# Mutating a minibinder against a ferredoxin domain oxidoreductase

Our target is a ferredoxin domain oxidoreductase from Sphingomonadaceae.

Target sequence: MVSIESEVAIITADLEVVLGGTDHNLSWSSAHSLVAVMLQADLTPPFSCLVGKCGACLCTLVEGQVSMDHNEVLDDGDIAEGYVLGCQAKPLTPNVKITFD

Starting binder: PPELLRREEERRRRRRRLIRRFIRWMRRKREEFIERMRRGEWAGMSREEIFEAIIDMMVRDEGMSREEFEENREDTMEIFESFRRWLLAQARR

Computed backbone of the complex, before any changes:
């Protein structure tokens, strides 16, 4: 058996995130959730459970695409409207814009 | 039984809609809540009392019933606590 280390390609996105009326530009690695990268940048994003159950980290995707590792809150219609759980989001495209407002 | 599954799906849809509305409404109100907090309007109130006051405000503002909040009290209380912690961090700055 070929031992394929599952090389999960780390995607690094240019993130523009709006929080409290302020635009922030961050480098966002797919190794970290949106909430995690914002906390690393000393921002104060909303969150609670961090596991995709409560919805406190809800935000809106304006540009780009993200995945969500776990989601017990949003249905397909919500996702189609651009809603995202920030604690579960990872970038899929090189440019992502998100707003918490 | 199919009837029970249908009722459970309806409860989940109501829960999701409520959670989204609640979070978005609280965020729209955040500057007002920060100002109220800075003025000490909620000083001396328990977390539960503040939560009830917030729910009363949303019910009035949005023209909705309290029944959805009572049905999902544990979830909405957890969300409120997360929002409250976030507000306290903002108010200190």
């Amino acid at each position: 058996m070929v031992s394929i280390e599952s090389e999960v390609a780390i995607i690094t996105a240019d993130l523009e995130v709006v929080l409290g009326g302020t635009d922030h530009n961050l480098s966002w690695s797919s190794a970290h959730s949106l909430v995690a990268v914002m906390l690393q940048a000393d921002l104060t994003p909303p969150f609670s459970c961090l596991v995709g159950k409560c919805g406190a980290c809800l935000c809106t995707l304006v540009e780009g695409q993200v995945s969500m590792d776990h989601n017990e809150v949003l249905d397909d219609g919500d996702i189609a409207e651009g809603y995202v759980l920030g604690c579960q989001a990872k970038p899929l495209t090189p440019n992502v814009k998100i707003t918490f407002d | 039984p199919p009837e029970l599954l249908r009722r459970e799906e309806e409860r989940r849809r109501r829960r999701r809609r409520l959670i989204r509305r609640f979070i978005r409404w609280m965020r729209r109100k955040r500057e007002e809540f920060i100002e109220r907090m800075r003025r000490g309007e909620w000083a001396g109130m328990s977390r539960e009392e503040i939560f009830e006051a917030i729910i009363d405000m949303m019910v009035r503002d949005e023209g909705m019933s309290r029944e959805e909040f009572e049905e999902n009290r544990e979830d909405t209380m957890e969300i409120f606590e997360s929002f409250r912690r976030w507000l306290l961090a903002q108010a200190r700055r």

Every structure and binding effect here is computed; none is measured.

## Round 1: R20->L/R27->V/R30->K

Under R20->L/R27->V/R30->K, binding is predicted to be disfavoured relative to the start. Binder R20 and R30 originally form salt bridges with target D78 and D101, while binder R27 hydrogen-bonds to the target backbone at A56, L58 and F100. The mutant has no reliable pose. Losing those polar links may explain it, but we cannot separate the mutations.

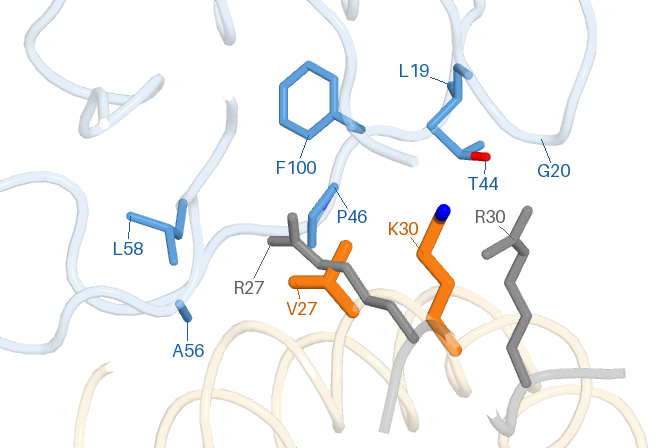
R27->V/R30->K near target G20, A56 and L58, with old side chains gray, new ones orange and target residues blue. The close-ups each come from a single predicted structure, whose polar contacts are dashed; the text goes by what most predictions agree on, which may be fewer bonds.

## Round 2: R30->H

We flag R30->H as probably looser than the current lead, still our starting design. The model cannot place it confidently. Histidine is shorter and mostly neutral, so it plausibly cannot replace arginine's salt bridge to target D101.

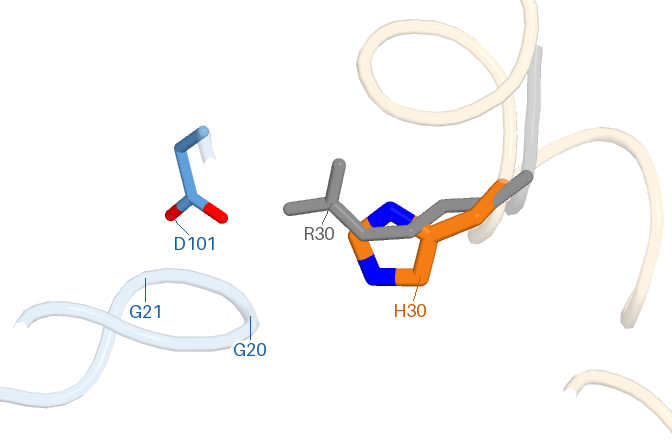
R30->H beside target G20, G21 and D101.

## Round 3: R27->Q

For R27->Q, the predicted outcome is a loss of affinity. No dependable pose emerges. In this setting, glutamine may be unable to reproduce arginine's hydrogen bonds to the target backbone.

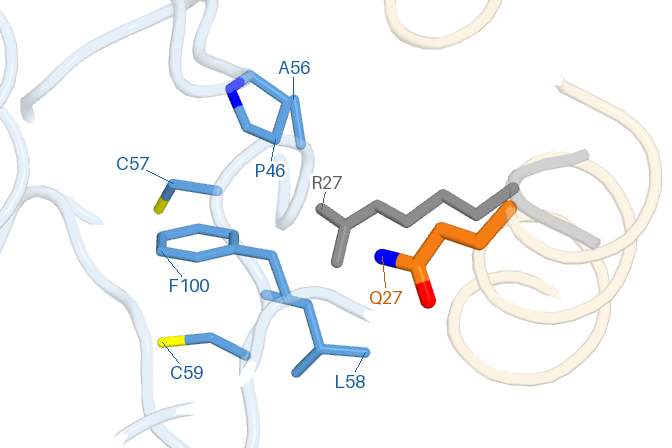
R27->Q overlaid on the earlier pose, near target A56, L58 and F100.

## Round 4: E78->M/S82->G/W86->H

Under E78->M/S82->G/W86->H, binding is predicted to be strongly favoured, and this becomes the current lead. All three sit on helix 3. Where glutamate only grazes target S48, C49 and C54, methionine packs against them and makes a backbone hydrogen bond to S48. Glycine gives up serine's bond to the target's F47 backbone. Histidine keeps tryptophan's bond to the target's T44 backbone and extends packing from target P46 to L19 and P45.

Perhaps this combination seats the helix more snugly, though no single mutation can take the credit.

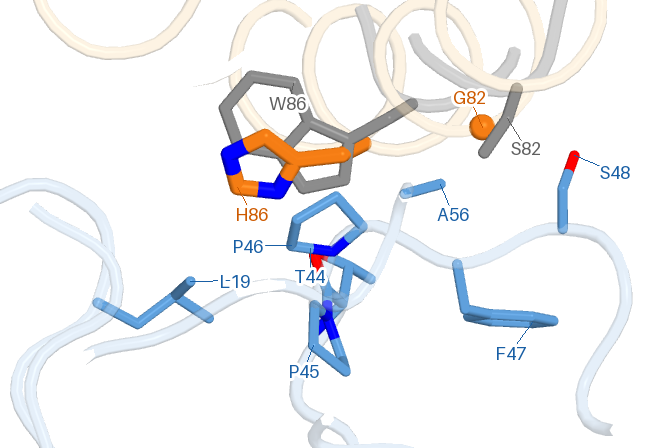
W86->H/S82->G beside target L19 and T44 through S48.

## Round 5: A89->V

We flag A89->V as probably indistinguishable from the current lead in predicted affinity. Both side chains rest against target T44, so the extra bulk apparently adds little.

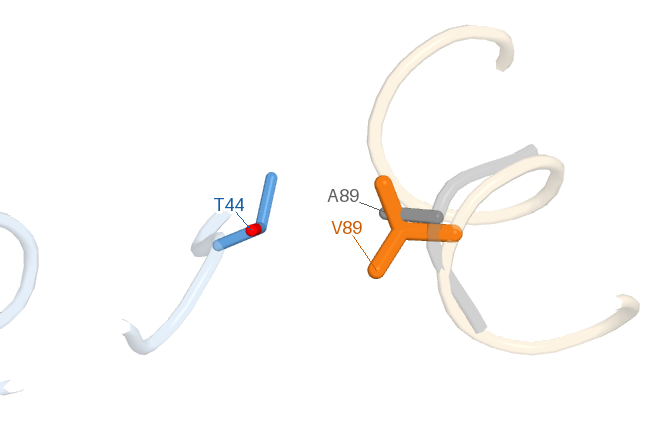
A89->V beside target T44.

## Round 6: R16->S/E81->K/A89->L

For R16->S/E81->K/A89->L, the prediction is a loss of affinity. Binder position 16 trades packing against target V73 for a hydrogen bond to target D78. Binder position 81 has no lasting contact either way, and leucine still meets target T44. The lost packing may matter, but binder R27 also rearranges its bonds.

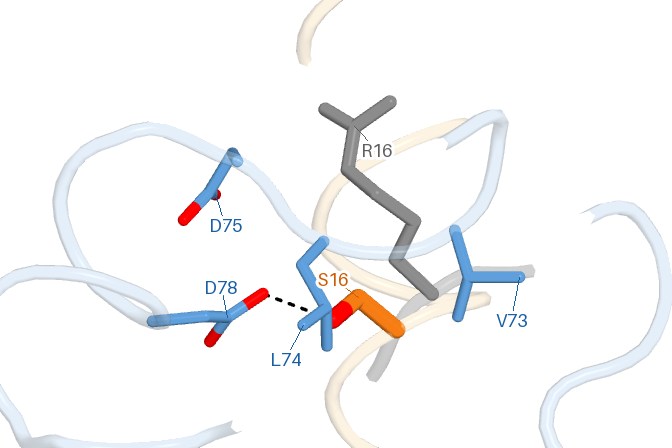
R16->S near target V73, D75 and D78.

## Round 7: I23->Y/R27->Y/G82->L

Under I23->Y/R27->Y/G82->L, binding is predicted to be strongly disfavoured. In the current lead, binder I23 lies against target G55 and L58, binder R27 bonds to target T60, F100 and D101, and binder G82 skims target P46 through S48. Crowding is a reasonable guess, but we have no trustworthy pose to check.

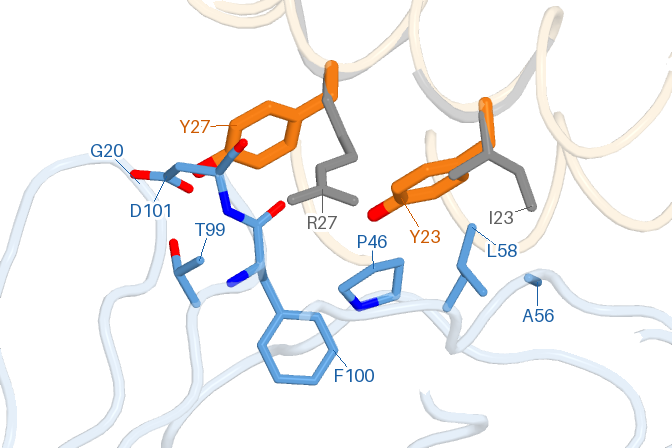
R27->Y/I23->Y overlaid on the earlier pose, near target A56, L58 and F100.

## Round 8: E31->Y

We expect E31->Y to bind about as well as the current lead. Glutamate makes no stable contact; tyrosine brushes target G20 and G21, while binder R30 loses its packing against that same G20. These small changes may cancel.

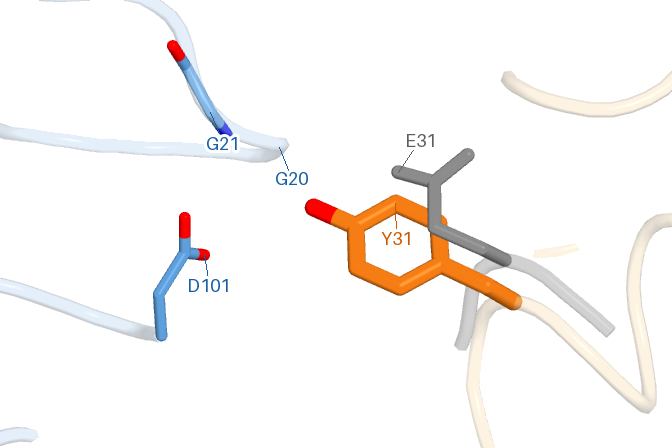
E31->Y near target G20, G21 and D101.

## Round 9: I23->E

For I23->E, the predicted outcome is a large loss of affinity. Isoleucine, on helix 1, covers target G55 and L58, and the mutant cannot be placed reliably. The likely problem is burying a charge against a nonpolar patch.

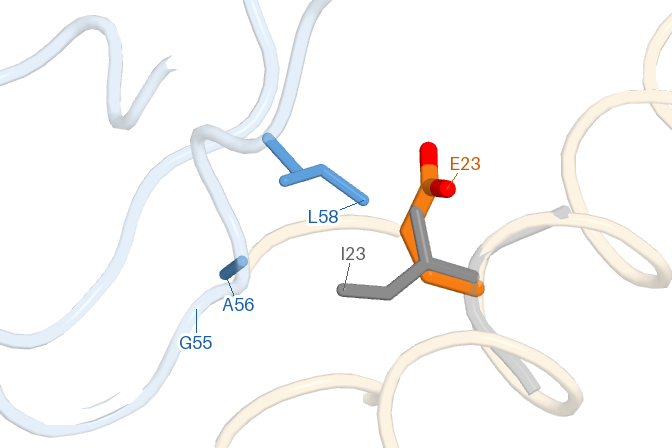
I23->E overlaid on the earlier pose, beside target G55, A56 and L58.

## Round 10: R20->S

Under R20->S, binding is predicted to be disfavoured. Arginine packs against target D78 and Y83 and forms salt bridges with target D78 and E81; serine hardly reaches that aspartate. Binder R24 picks up a bridge to it, apparently without making up the difference.

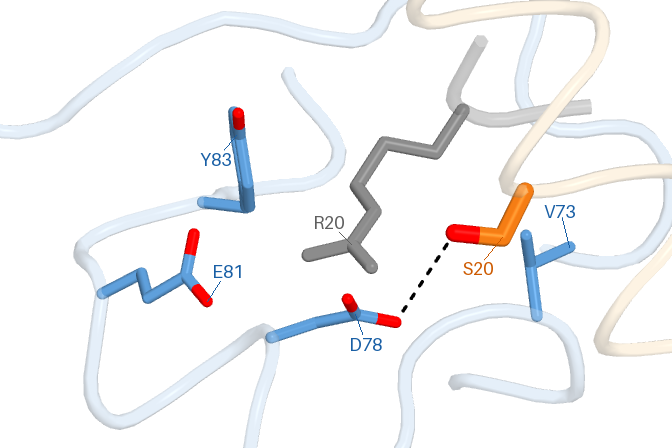
R20->S near target D78, E81 and Y83.

## Round 11: R15->Y/M78->W/R85->E

We flag R15->Y/M78->W/R85->E as far looser in prediction than the current lead. It removes the arginines that bond to the target backbone at K53 and F47, and puts a bulky ring where methionine meets target S48, C49 and C54. With no reliable pose, any of these could be responsible.

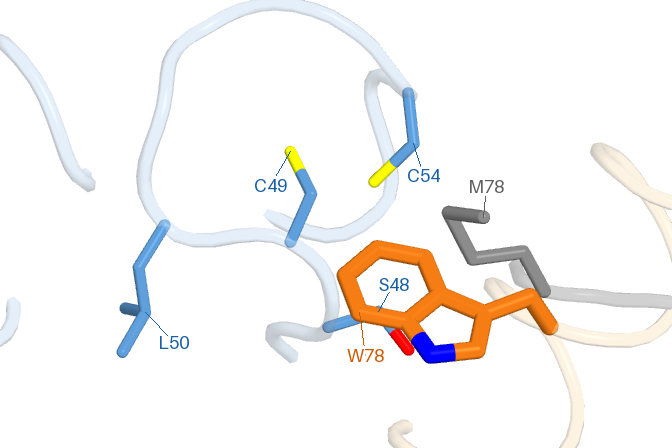
M78->W overlaid on the earlier pose, beside target S48, C49 and C54.

## Round 12: F83->H

For F83->H, the predicted outcome is a gain of affinity, and we carry it forward. Phenylalanine packs against target P46. Histidine keeps that contact and adds both packing and a backbone hydrogen bond at target A56. A ring with polar nitrogens seems to suit this loop, even though binder R20 loses its bridge to target E81.

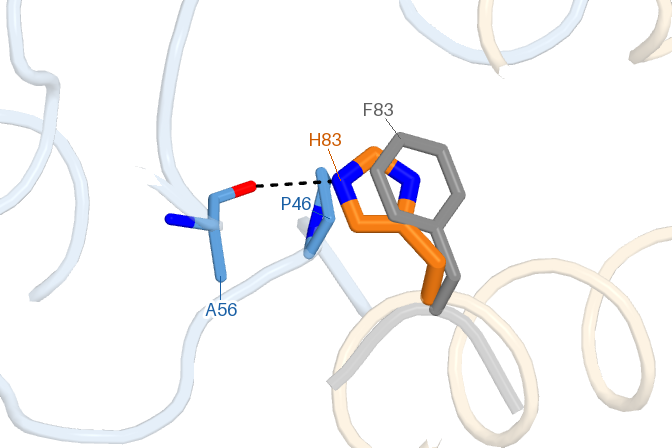
F83->H beside target P46 and A56.

## Round 13: R27->Q/M58->A/Q90->L

Under R27->Q/M58->A/Q90->L, binding is predicted to be favoured, and all three join the current lead. Binder position 27 swaps hydrogen bonds with target T60 and D101 for bonds to the target backbone at L58 and F100. Binder L90 packs against target G20, which glutamine only brushes. Binder position 58, on helix 2, stays out of steady contact.

Recall that R27->Q alone fares worse in round 3. Either its effect depends on its surroundings, or its companions outweigh a cost.

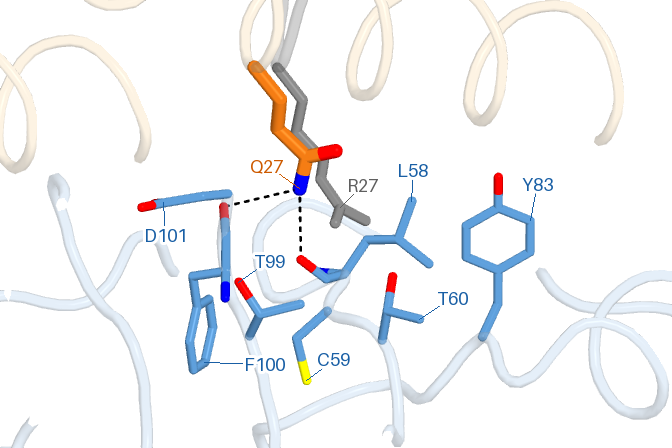
R27->Q near target L58, T60, F100 and D101.

## Round 14: I23->L/R24->I/H86->W

We expect I23->L/R24->I/H86->W to bind far more loosely than the current lead. Binder position 23 shifts from target L58 to A56. Position 24 loses its packing and its hydrogen bond to target Y83, and position 86 loses target P45 and the T44 backbone bond. The damage may be shared across both helices.

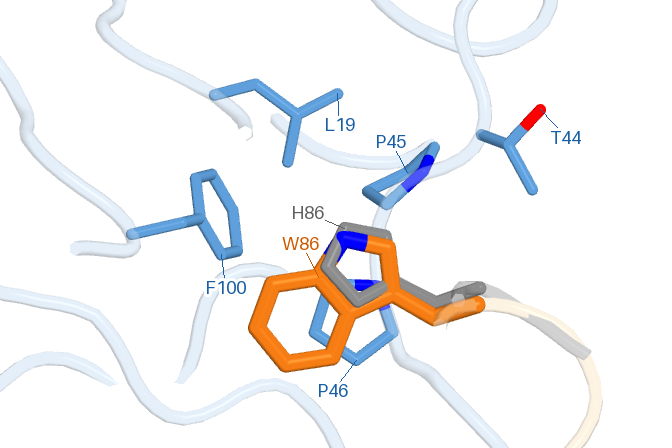
H86->W near target L19, T44, P45 and P46.

## Round 15: R20->I/R24->M/M78->F

For R20->I/R24->M/M78->F, the prediction is a loss of affinity. Phenylalanine keeps methionine's contacts, and both arginine replacements still pack, but without the salt bridge to target D78 or the hydrogen bond to target Y83. Those polar losses may be the cause, despite new bridges from binder R16 to target D75 and D78.

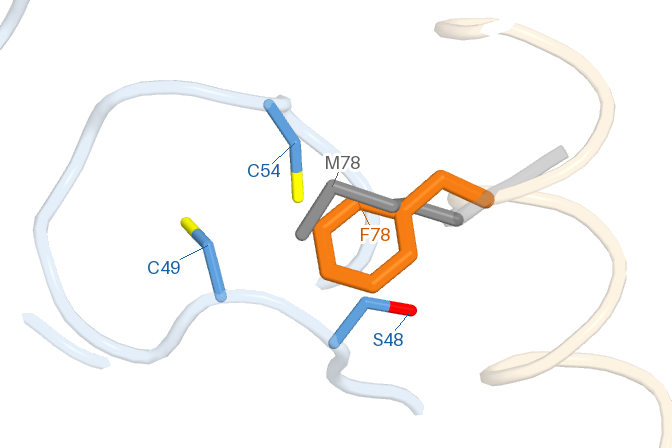
M78->F beside target S48, C49 and C54.

## Round 16: T76->M

Under T76->M, binding is predicted to be essentially unaffected. Neither side chain holds a target contact, and the extra packing by binder I23 and R85 brings no evident benefit.

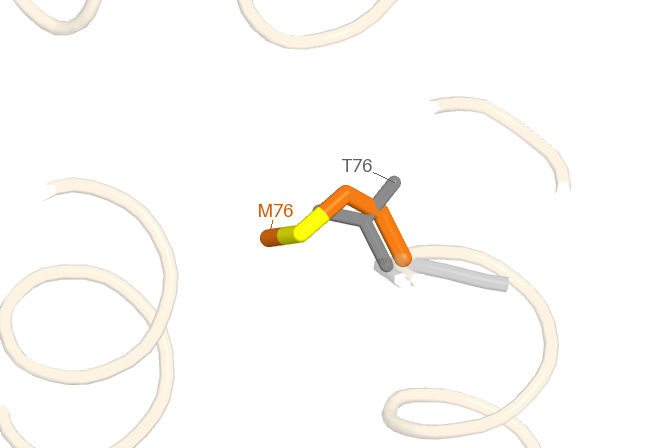
T76->M, with no target residue close enough to draw.

## Round 17: I19->T

We flag I19->T as looser in prediction than the current lead. Isoleucine lightly touches target C54, G55 and V73. Threonine loses the glycine contact, and binder R24 loses its bond to target Y83. This nonpolar position may help seat helix 1.

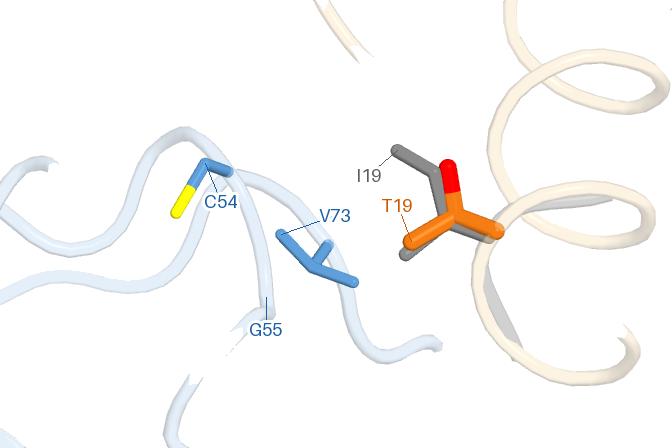
I19->T near target C54, G55 and V73.

## Round 18: R20->Y

For R20->Y, the predicted outcome is a large loss of affinity. Tyrosine adds packing against target L58 and L74, but replaces the salt bridge to target D78 with a hydrogen bond. Together with R20->S, this suggests that charge matters more here than contact area.

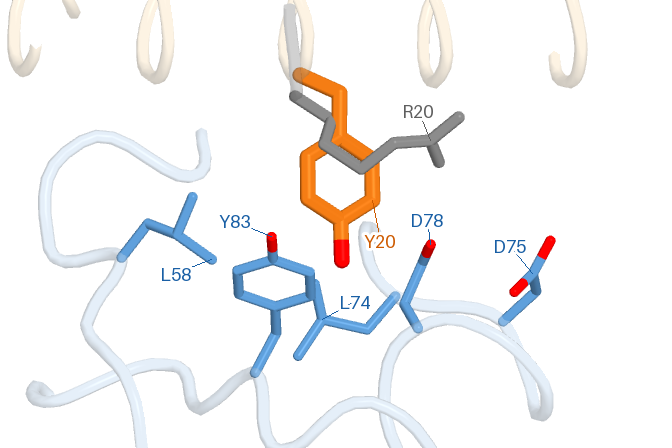
R20->Y among target L58, L74, D78 and Y83.

## Round 19: R15->N

Under R15->N, binding is predicted to be disfavoured. Arginine hydrogen-bonds to the target backbone at K53 and E72. Asparagine makes no lasting contact, presumably because it is too short.

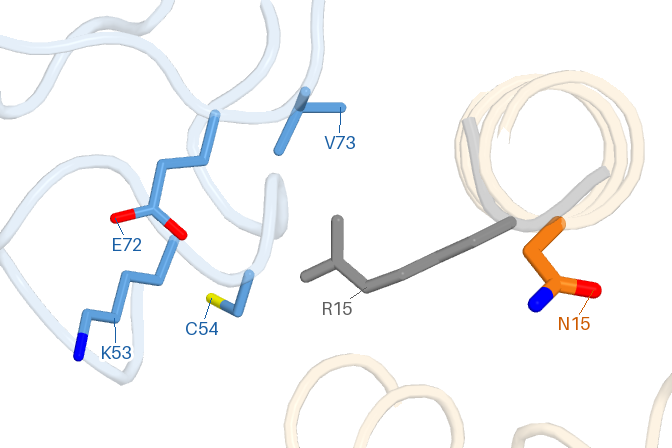
R15->N near target K53 and E72.

## What this target wants from a binder

The best design combines rounds 4, 12 and 13, and is predicted to bind far better than the start, with a confidently modelled interface.

Final binder: PPELLRREEERRRRRRRLIRRFIRWMQRKREEFIERMRRGEWAGMSREEIFEAIIDMAVRDEGMSREEFEENREDTMMIFEGHRRHLLALARR

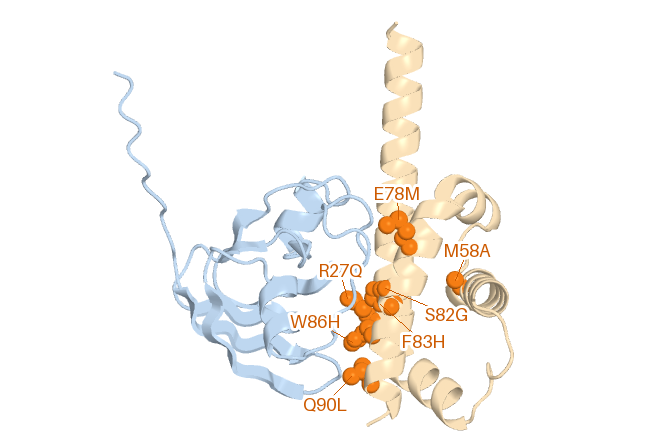
The final complex, with the target pale blue, the binder pale orange and side chains changed from the start as orange spheres.

On binder helix 1, the predictions favour arginines: R20 and R30 for target D78 and D101, R15 for the target backbone and, less certainly, R24 for target Y83. They favour nonpolar isoleucines at binder positions 19 and 23, and a hydrogen-bond donor at 27.

On helix 3, they favour histidines at 83 and 86, which pack around target P46 while bonding to nearby backbone. Binder M78 and the tiny G82 fit the loop around target S48, and binder L90 covers target G20. Of these, only H83 is tested alone.

The predictions argue against neutralising binder position 20, putting an acid at 23, or shortening 15 or 30. Tryptophan at 78 or 86 and leucine at 82 are suspect, though only from combined mutations. Extra bulk at 31, 76 or 89 buys no predicted affinity.